# An antibody Fv against a Streptosporangiales ABM domain protein

## The starting design

The target is an ABM domain-containing protein from Streptosporangiales, and the sequence shown may be one domain of it. The binder is an antibody Fv made of VH and VL, with residues numbered sequentially along each chain. All structures, and all gains, losses and ties in binding, are computed rather than measured.

Target sequence: MSLFVVRSRVREESVPAVEAGIDRMISALTHEAPEGVRYAYCKLPDGVTFMALLELAEGTENPLPGIAACREFQENLRNHWIDQPQAPAPEPLEVVGSFGLFE

Starting design: VH: EVQLQQFGAELVKPGASVKISCKASGYTFTDYYMDWVKQSHGKSLEWIGDIDAEDGGTVYNQKFKGKATLTVDKSSSTAYMELRSLTSEDTAIYYCARSKAFIMDHWGQGTSVTVSS VL: DIVMTQSPSSLSVSAGEKVTMSCKSSQSRLQRIMYLSLYAWYQQKPGQPPKLLISGVSDRASGVPDRFTGSGSGTDFTLTISSVQAEDLAVYYCQNYNPLTATFGAGTKLELK

A model of the two together, with the target as the first chain:
């Protein structure tokens, strides 16, 4: 099991577009239901910082690139970040313990 | 019915600038990105950058930052690329291609730019 | 910096033969997780712009004959032409395209002999 976190901060005026893109991406994932992936996209209390969690089963290639709505989301995110010139990058996480999550 | 029209050939002198156009038809211009690709004679394709036709947001290949400038005119459904400070290394065919979700599915015929020494 | 390495650089085959050409991406596993990118194959006939043949690993573009087959996973991709025809004389390029950049291979030139 591999777990990743991505944090990104977006311009306030872009939040509705980012949330709409997330909704389209999650709807496509729900329909395609790819194996070996779990994914959550959260907005922090400041209303403009997003945190995504991505879990991949061992030996599984990331299935998200095969889904057009996921590629479109990442393509369009280039226009919404305020932490330029840095692009958000996945950070691998070590799971120290869990209960009822990441199952 | 998707068409990306590029014009002619450009013969230019070193140090000059050139602005080439790509007129789109047969689809909703603002729903796609426009990409630009360089092909030197006998060589592979080099991606220059892309532009979001809706808001003008650009991403450039680092190699072409400072060399190329991409713009769009939504009212005429036309994308532009300006190349500045031309040298013989810039002699090439330059293609426009529309893209969405990282798929370049239609290409223009190319504009030949020749930089005379 | 992503590099797309194609082999062989050229092929000379008889009409009707099966042709296989390969493309290897330098993307690490982390880069493949970070960037939701697409791999594609393009055909470029002499004097023409490139034409999309295959997007993703194996999805043929509209109007592309069934003899063109894409396959692969991870960093290793293959284009197969099951029975080469005269109109298939071209250079074939593989490509990776992601949020930061697009990168083409150097191409495989197909000639009929």
């Amino acid at each position: 099991m591999s777990l990743f976190v991505v944090r990104s901060r977006v311009r306030e005026e872009s939040v509705p577009a980012v949330e709409a893109g997330i909704d389209r991406m999650i709807s496509a994932l729900t329909h395609e239901a790819p194996e070996g992936v779990r994914y959550a996209y959260c907005k922090l209390p400041d209303g403009v910082t997003f945190m995504a969690l991505l879990e991949l089963a061992e030996g599984t290639e990331n299935p998200l690139p095969g889904i057009a709505a996921c590629r479109e989301f990442q393509e369009n995110l280039r226009n919404h970040w305020i932490d330029q010139p840095q692009a958000p990058a996945p950070e691998p996480l070590e799971v120290v313990g869990s209960f009822g999550l990441f199952e | 019915e998707v068409q990306l029209q590029q014009f002619g050939a450009e013969l230019v002198k070193p140090g000059a600038s050139v602005k080439i156009s790509c007129k789109a038809s047969g689809y909703t211009f603002t729903d796609y990105y426009m990409d630009w690709v360089k092909q030197s004679h006998g060589k592979s394709l080099e991606w220059i950058g892309d532009i979001d036709a809706e808001d003008g947001g650009t991403v450039y290949n680092q190699k072409f930052k400072g060399k190329a400038t991409l713009t769009v005119d939504k009212s005429s459904s036309t994308a532009y690329m300006e190349l500045r400070s031309l040298t013989s290394e810039d002699t090439a065919i330059y293609y426009c291609a529309r893209s969405k979700a990282f798929i370049m599915d239609h290409w223009g015929q190319g504009t030949s730019v020749t930089v005379s020494s | 910096d992503i590099v797309m390495t194609q082999s062989p650089s050229s092929l000379s085959v008889s009409a009707g033969e099966k042709v296989t050409m390969s493309c290897k991406s330098s993307q690490s596993r982390l880069q493949r997780i970070m960037y939701l990118s697409l791999y594609a194959w393009y055909q470029q006939k002499p004097g023409q712009p490139p034409k999309l043949l295959i997007s993703g690993v194996s999805d043929r573009a509209s109007g592309v004959p069934d003899r063109f087959t894409g396959s692969g996973s991870g960093t290793d991709f293959t284009l197969t032409i099951s029975s080469v025809q005269a109109e298939d004389l071209a250079v074939y390029y593989c490509q990776n395209y992601n949020p930061l950049t697009a990168t083409f291979g150097a191409g495989t030139k197909l000639e009929l002999k």

VH sits against a helical stretch of the target. VH Tyr33 lies on target Glu75 and hydrogen-bonds to its backbone and to Asn76 and Asn79. VH Asp50 forms a salt bridge with target Arg78, VH Val59 rests against that arginine, and VH Asp52 hydrogen-bonds to target Asn79. In CDR-H3, Ala101 and Phe102 meet target Arg71 and Glu75.

The long CDR-L1 reaches toward the target's strands and loops. VL Leu30, Ile33, Met34 and Leu36 cover a largely nonpolar surface that includes target Phe4, Leu56, Leu64, Pro65 and Pro90, while VL Arg32 pairs with target Glu61. In CDR-L3, Pro99 lies against target Gln74 and Arg78.

Each candidate is made from the best design so far, the incumbent, and compared with it.

## The VH loops along the target helix

In the VH Tyr33 to Trp variant, predicted binding is much weaker than in the incumbent. The tyrosine lies on target Glu75 amid hydrogen bonds to the helix, whereas the tryptophan variant cannot be placed reliably on the target. The larger indole probably does not fit the space, and the substitution is dropped.

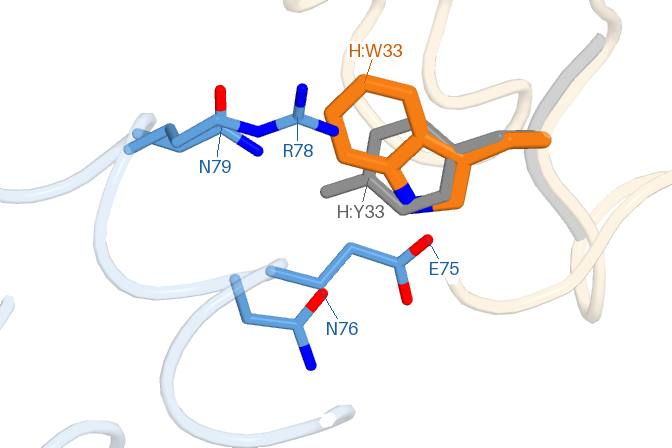
VH Tyr33 to Trp, overlaid on the earlier pose beside target Glu75, Asn76, Arg78 and Asn79, with the old side chain gray, the new one orange and target residues blue. Dashes in these pictures mark polar contacts in a single prediction; only those that persist from model to model count as bonds in the text.

Following VH Asp55 to Arg, the target is expected to be bound far less well than by the incumbent. The aspartate only grazes target Asn79, and with arginine no dependable binding mode emerges. So light a contact does not explain the loss, although a long cation may disturb CDR-H2 or sit poorly near target Arg78.

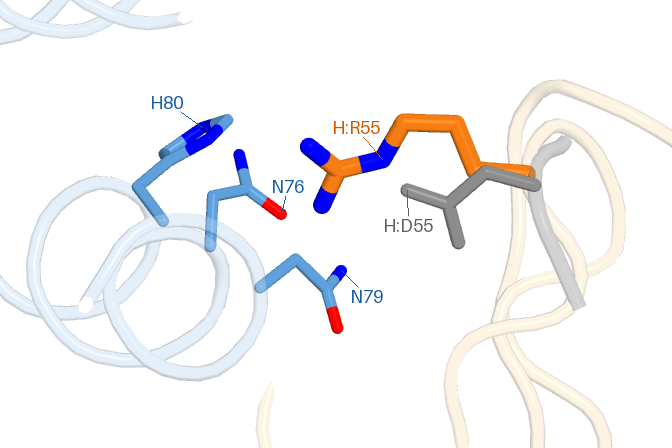
VH Asp55 to Arg, overlaid on the earlier pose near target Asn76, Asn79 and His80.

Computationally, the candidate carrying VH Ala101 to Met binds much less favorably than the incumbent. The alanine nestles against target Arg71, and its backbone hydrogen-bonds to Arg71 and Glu75. The methionine complex is too uncertain to read, but backbone bonds require a close approach, which a long side chain could obstruct.

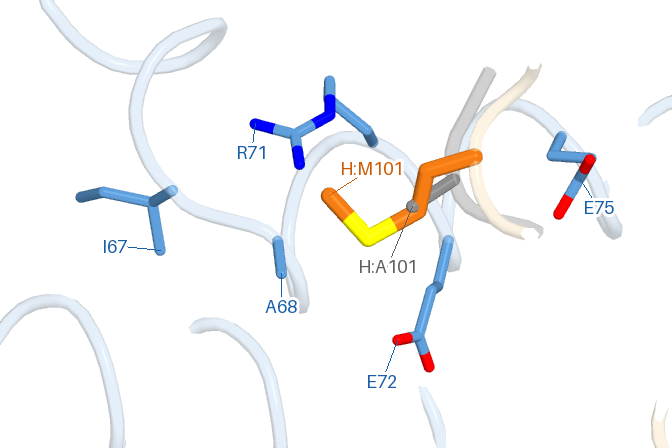
VH Ala101 to Met, overlaid on the earlier pose with target Ala68, Arg71, Glu72 and Glu75.

With VH Tyr33 to Phe, modelled binding is about as strong as in the incumbent. The ring still lies on target Glu75, but the hydrogen bonds to the Glu75 backbone, Asn76 and Asn79 disappear. Taken with the tryptophan result, this suggests that ring size matters more than the hydroxyl, whose bonds may only repay the cost of leaving water. A tie does not displace the incumbent, so tyrosine stays.

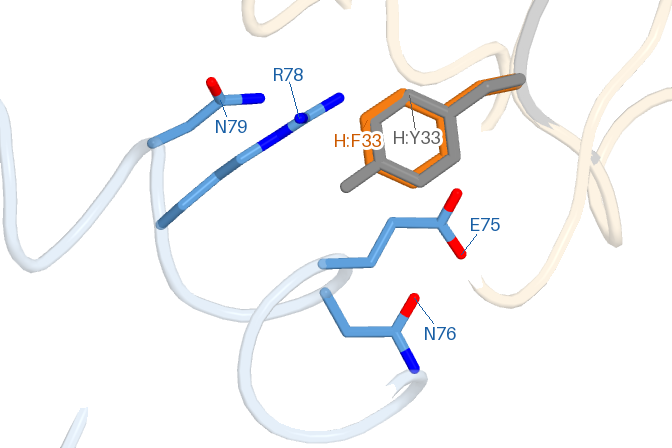
VH Tyr33 to Phe, with target Glu75, Asn76, Arg78 and Asn79.

After VH Gly57 to Pro, the target should be bound about as well as by the incumbent, according to the prediction. Proline turns a glancing contact with target Asn79 into real packing, and VL Tyr35 picks up target Ala87. The loop appears to accept the rigid residue, but the added contacts bring no clear benefit, and glycine is retained.

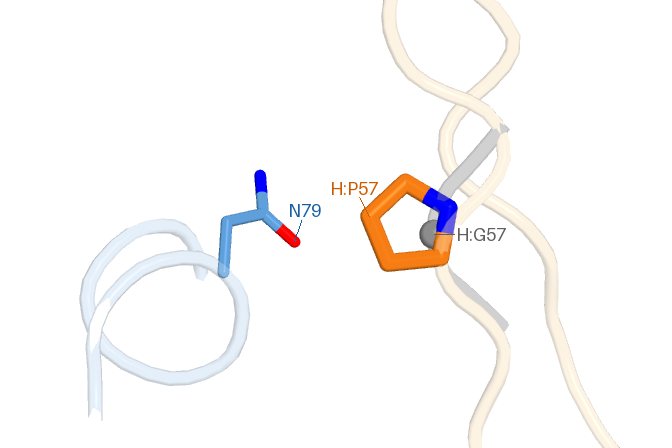
VH Gly57 to Pro, beside target Asn79.

The candidate with VH Phe102 to Lys is computed to bind far less favorably than the incumbent. Phenylalanine lies against target Arg71 and Glu75, and the lysine variant has no trustworthy placement. Although lysine could in principle pair with the glutamate, it gives up a broad flat surface and brings positive charge toward the arginine. These long charged side chains seem better served by a ring.

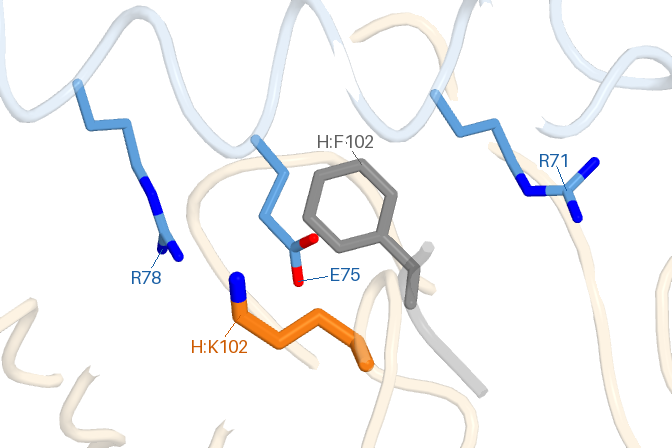
VH Phe102 to Lys, overlaid on the earlier pose with target Arg71, Glu75 and Arg78.

## The margins of CDR-L3, CDR-L1 and CDR-H3

In the VL Leu100 to Ser variant, binding is predicted to be weaker than in the incumbent. Leucine only brushes target Ala87, yet the serine version yields no reliable complex. The leucine's nonpolar bulk may support CDR-L3 from within the antibody, so that a small polar residue leaves the loop less well held.

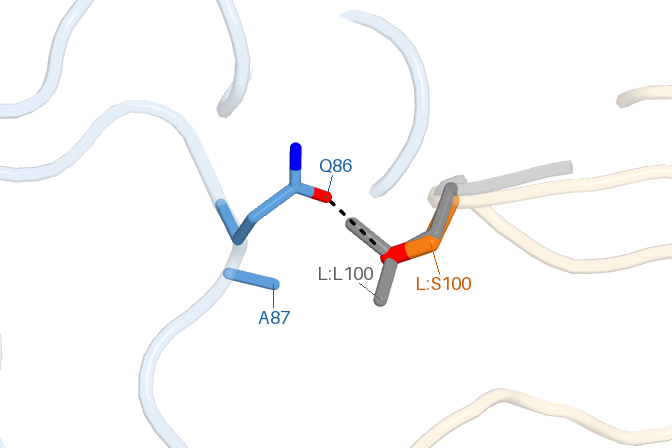
VL Leu100 to Ser, near target Gln86 and Ala87.

Following VL Tyr35 to Phe, the target is predicted to be bound much worse than by the incumbent. The tyrosine has only marginal contact with target Gln74, and the phenylalanine variant's position is uncertain. The interface contacts do not account for this. Removing a hydroxyl is tolerated at VH Tyr33, but that result does not transfer here.

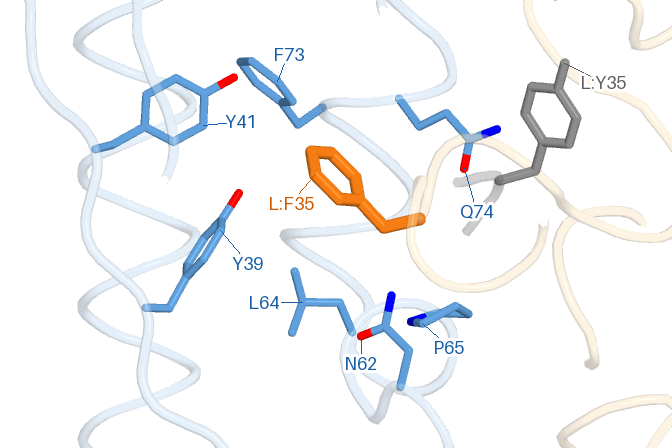
VL Tyr35 to Phe, with target residues including Asn62, Leu64, Pro65, Phe73 and Gln74.

Computationally, VH Ile103 to Leu compares very unfavorably with the incumbent. Isoleucine just reaches target Arg71, and its isomer gives no convincing arrangement on the target. With size and greasiness essentially unchanged, shape is the likely issue: the beta-branched side chain may help position the neighboring Ala101 and Phe102.

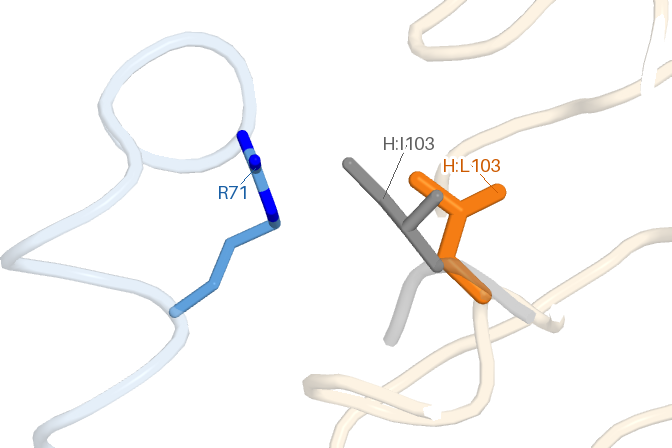
VH Ile103 to Leu, overlaid on the earlier pose near target Arg71.

In the VH Ile103 to Lys variant, expected binding is also far weaker than in the incumbent. The faint contact with target Arg71 again gives way to an unresolved complex. Repulsion from the arginine may contribute, but neutral leucine fares badly too, so loss of isoleucine's shape is the simpler inference.

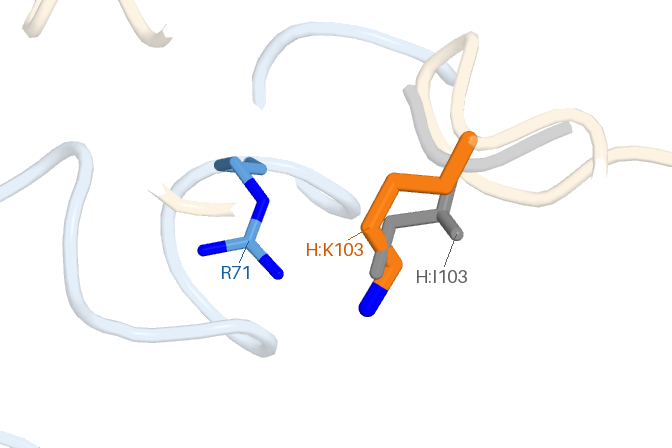
VH Ile103 to Lys, overlaid on the earlier pose near target Arg71.

After VH Lys100 to Arg, the model expects the target to be bound much less well than by the incumbent. Lysine sits at the fringe of target Glu72 and Glu75, and the arginine variant cannot be positioned with confidence. Charge is conserved, so the bulkier guanidinium group may be what CDR-H3 fails to accommodate. The starting design remains the incumbent.

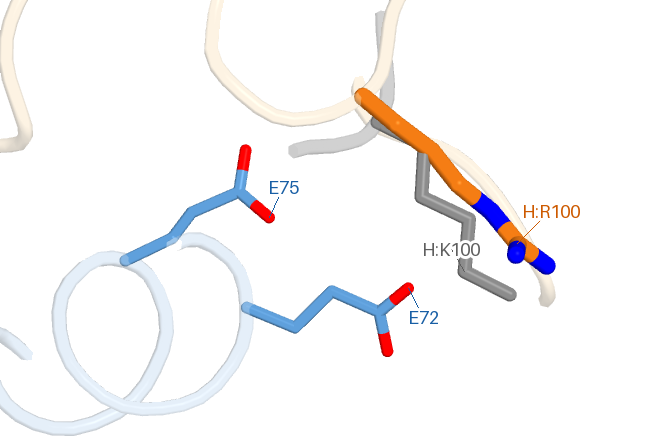
VH Lys100 to Arg, overlaid on the earlier pose with target Glu72 and Glu75.

## CDR-L3 and the VH rim around target Glu75 to Asn79

The candidate carrying VL Tyr97 to Lys is computed to bind more favorably than the incumbent. The tyrosine has no consistent target contact, and the lysine merely comes near target Arg78, a like charge that should not help. Elsewhere, VL Arg29 switches its hydrogen bond from the backbone of target Thr60 to Ser2, and VL Leu36 gains contact with target Arg71. Any benefit is probably indirect, perhaps through a resettling of CDR-L1. This candidate becomes the incumbent.

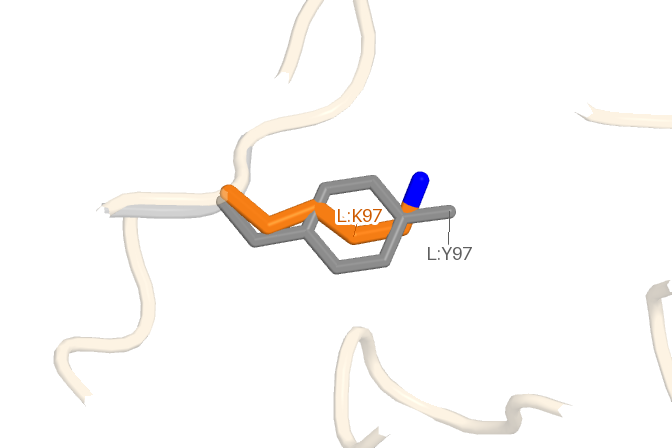
VL Tyr97 to Lys, with no target residue close enough to be drawn.

In the VH Ser99 to Asn variant, predicted binding is weaker than in the new incumbent. Asparagine makes a hydrogen bond to target Glu75, which serine scarcely reaches. VH Tyr33 also gains packing on target Arg78 and VH Ala101 on target Ala68, while VL Arg29 loses its bond to target Ser2. The new contacts do not add up to a gain, possibly because the larger residue strains the base of CDR-H3. Serine stays.

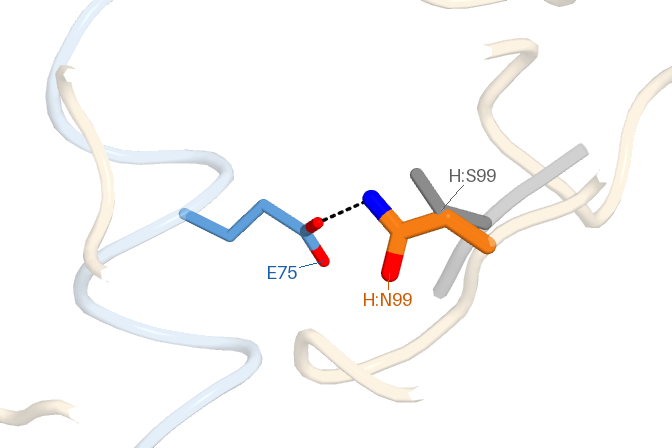
VH Ser99 to Asn, beside target Glu75.

Following VH Asp55 to Asn, the target is expected to be bound about as well as by the incumbent. Both residues only skim target Asn79, and VH Ala101 gains contact with target Ala68. The negative charge thus looks dispensable, which suggests that arginine's earlier loss comes from its size or positive charge. Aspartate is kept.

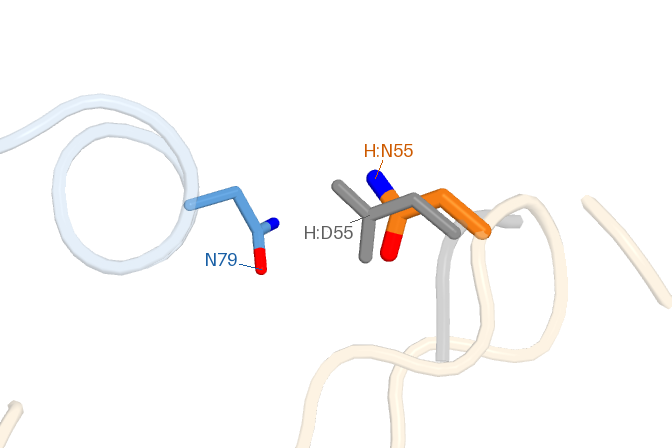
VH Asp55 to Asn, beside target Asn79.

Computationally, the candidate with VL Pro99 to Phe binds more favorably than the incumbent. Phenylalanine preserves proline's packing on target Gln74 and Arg78 and its backbone hydrogen bond to Arg78, then extends to Trp81 and Ala87. VH Tyr33 gains contact with target Arg78 but loses its bond to the Glu75 backbone, and VL Leu36 leaves target Arg71. The ring probably helps by covering nonpolar surface beyond proline's reach. The substitution joins VL Lys97 in the incumbent.

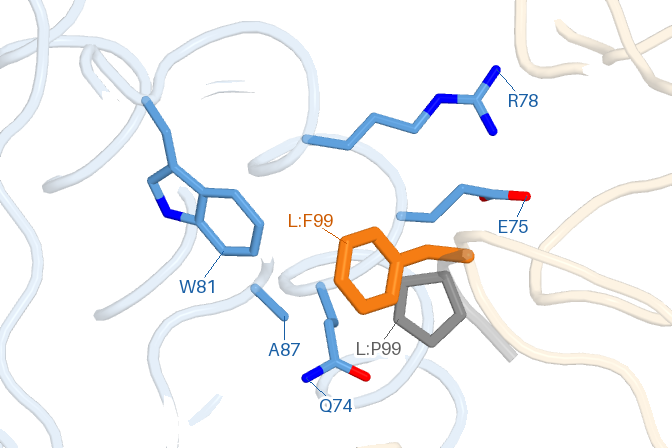
VL Pro99 to Phe, with target Gln74, Glu75, Arg78, Trp81 and Ala87.

## The CDR-H3 tip and CDR-L1

In the VH Ala101 to Gly variant, modelled binding is much weaker than in the incumbent. Glycine could in principle keep the backbone bonds to target Arg71 and Glu75, yet no credible complex results. It removes the methyl group that rests on Arg71 and makes the loop more flexible. Since methionine also fares badly, the position seems to need a side chain, but a very small one.

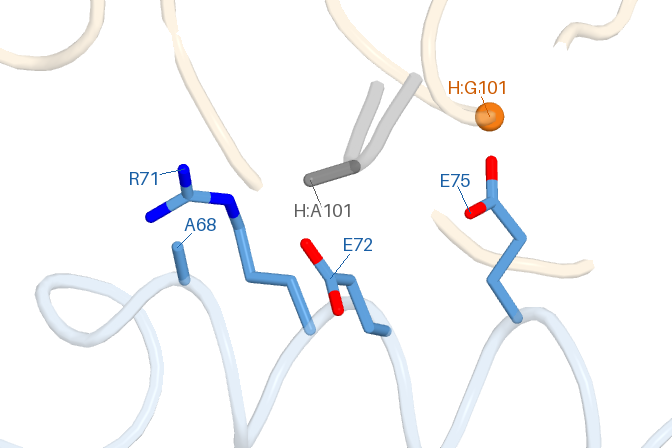
VH Ala101 to Gly, overlaid on the earlier pose with target Ala68, Arg71, Glu72 and Glu75.

After VL Ile33 to Trp, the target is predicted to be bound less well than by the incumbent. Tryptophan keeps target Phe4 and Leu56, trades Pro90 for Ser2 and makes a backbone hydrogen bond to Asn62. Its neighbors lose ground: VL Arg29 gives up its bond to target Ser2, VL Leu30 its packing on target Pro90, and VL Arg32 its packing on target Glu61. VH Tyr33 and Asp52 regain bonds to the target's Glu75 backbone and Asn79, respectively, but the bulky ring appears to unsettle CDR-L1 at greater cost. Isoleucine stays.

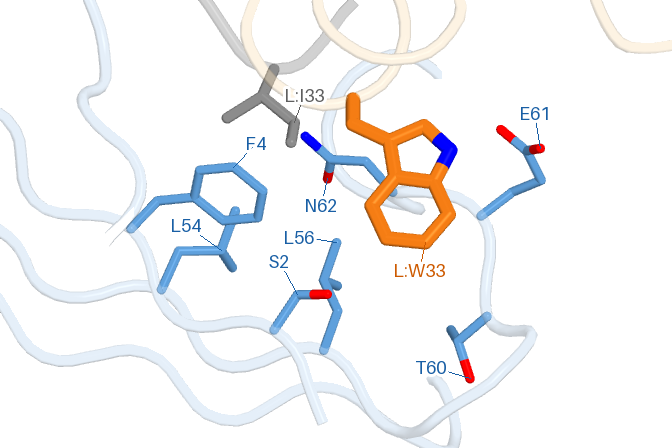
VL Ile33 to Trp, with target residues including Ser2, Phe4, Leu56, Glu61 and Asn62.

The candidate carrying VL Tyr39 to Pro is computed to bind more favorably than the incumbent. Neither residue makes a lasting contact with the target. The adjacent VL Leu38 moves from target Arg71 to Pro65, and VH Tyr33 recovers its hydrogen bond to the backbone of target Glu75. Proline may restrain the end of CDR-L1 in a useful shape, though the contacts alone do not establish the cause. The substitution is carried forward.

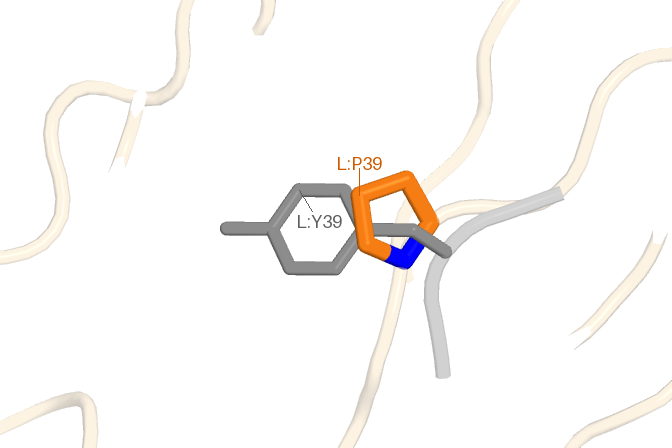
VL Tyr39 to Pro, with no target residue close enough to be drawn.

## The assembled interface

The best design overall combines VL Tyr39 to Pro, Tyr97 to Lys and Pro99 to Phe, with VH unchanged. It is predicted to bind far better than the starting design, and its interface is modelled with confidence.

Final design: VH: EVQLQQFGAELVKPGASVKISCKASGYTFTDYYMDWVKQSHGKSLEWIGDIDAEDGGTVYNQKFKGKATLTVDKSSSTAYMELRSLTSEDTAIYYCARSKAFIMDHWGQGTSVTVSS VL: DIVMTQSPSSLSVSAGEKVTMSCKSSQSRLQRIMYLSLPAWYQQKPGQPPKLLISGVSDRASGVPDRFTGSGSGTDFTLTISSVQAEDLAVYYCQNKNFLTATFGAGTKLELK

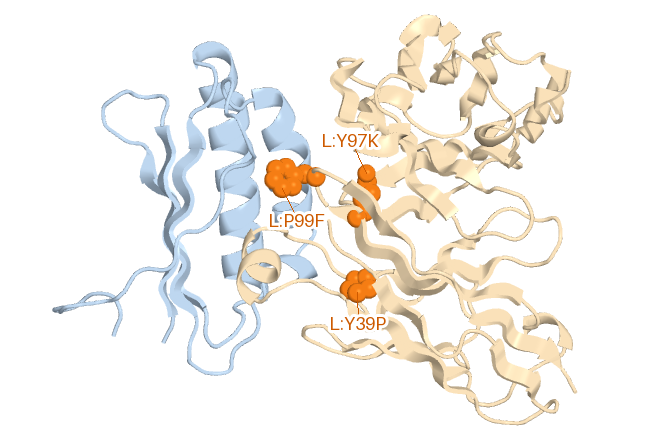
The whole final complex, with the target pale blue, the binder pale orange and the side chains that differ from the start as orange spheres.

## What the target wants from a binder

Along the target helix from Arg71 to Asn79, the predictions favor a close fit: a tyrosine or phenylalanine ring at VH 33, alanine at VH 101 and phenylalanine at VH 102. VH Asp50 and Asp52 supply partners for target Arg78 and Asn79, though neither is tested by substitution. At VL 99, an aromatic ring reaching target Trp81 and Ala87 is preferred to proline.

On the target's nonpolar surface around Phe4, Leu56, Pro65 and Pro90, the modelled interface relies on the aliphatic side chains of VL Leu30, Ile33, Met34, Leu36 and Leu38, flanked by VL Arg29 at target Ser2 and VL Arg32 at target Glu61. VL Pro39 and Lys97 are favored as well, probably through indirect effects.

The predictions argue against tryptophan at VH 33 or VL 33, arginine at VH 55, lysine at VH 102, and growing or shrinking VH Ala101. They also favor keeping VH Ser99, Lys100 and Ile103 and VL Tyr35 and Leu100. These residues make little contact with the target, yet every replacement tried, even a conservative one, lowers predicted binding.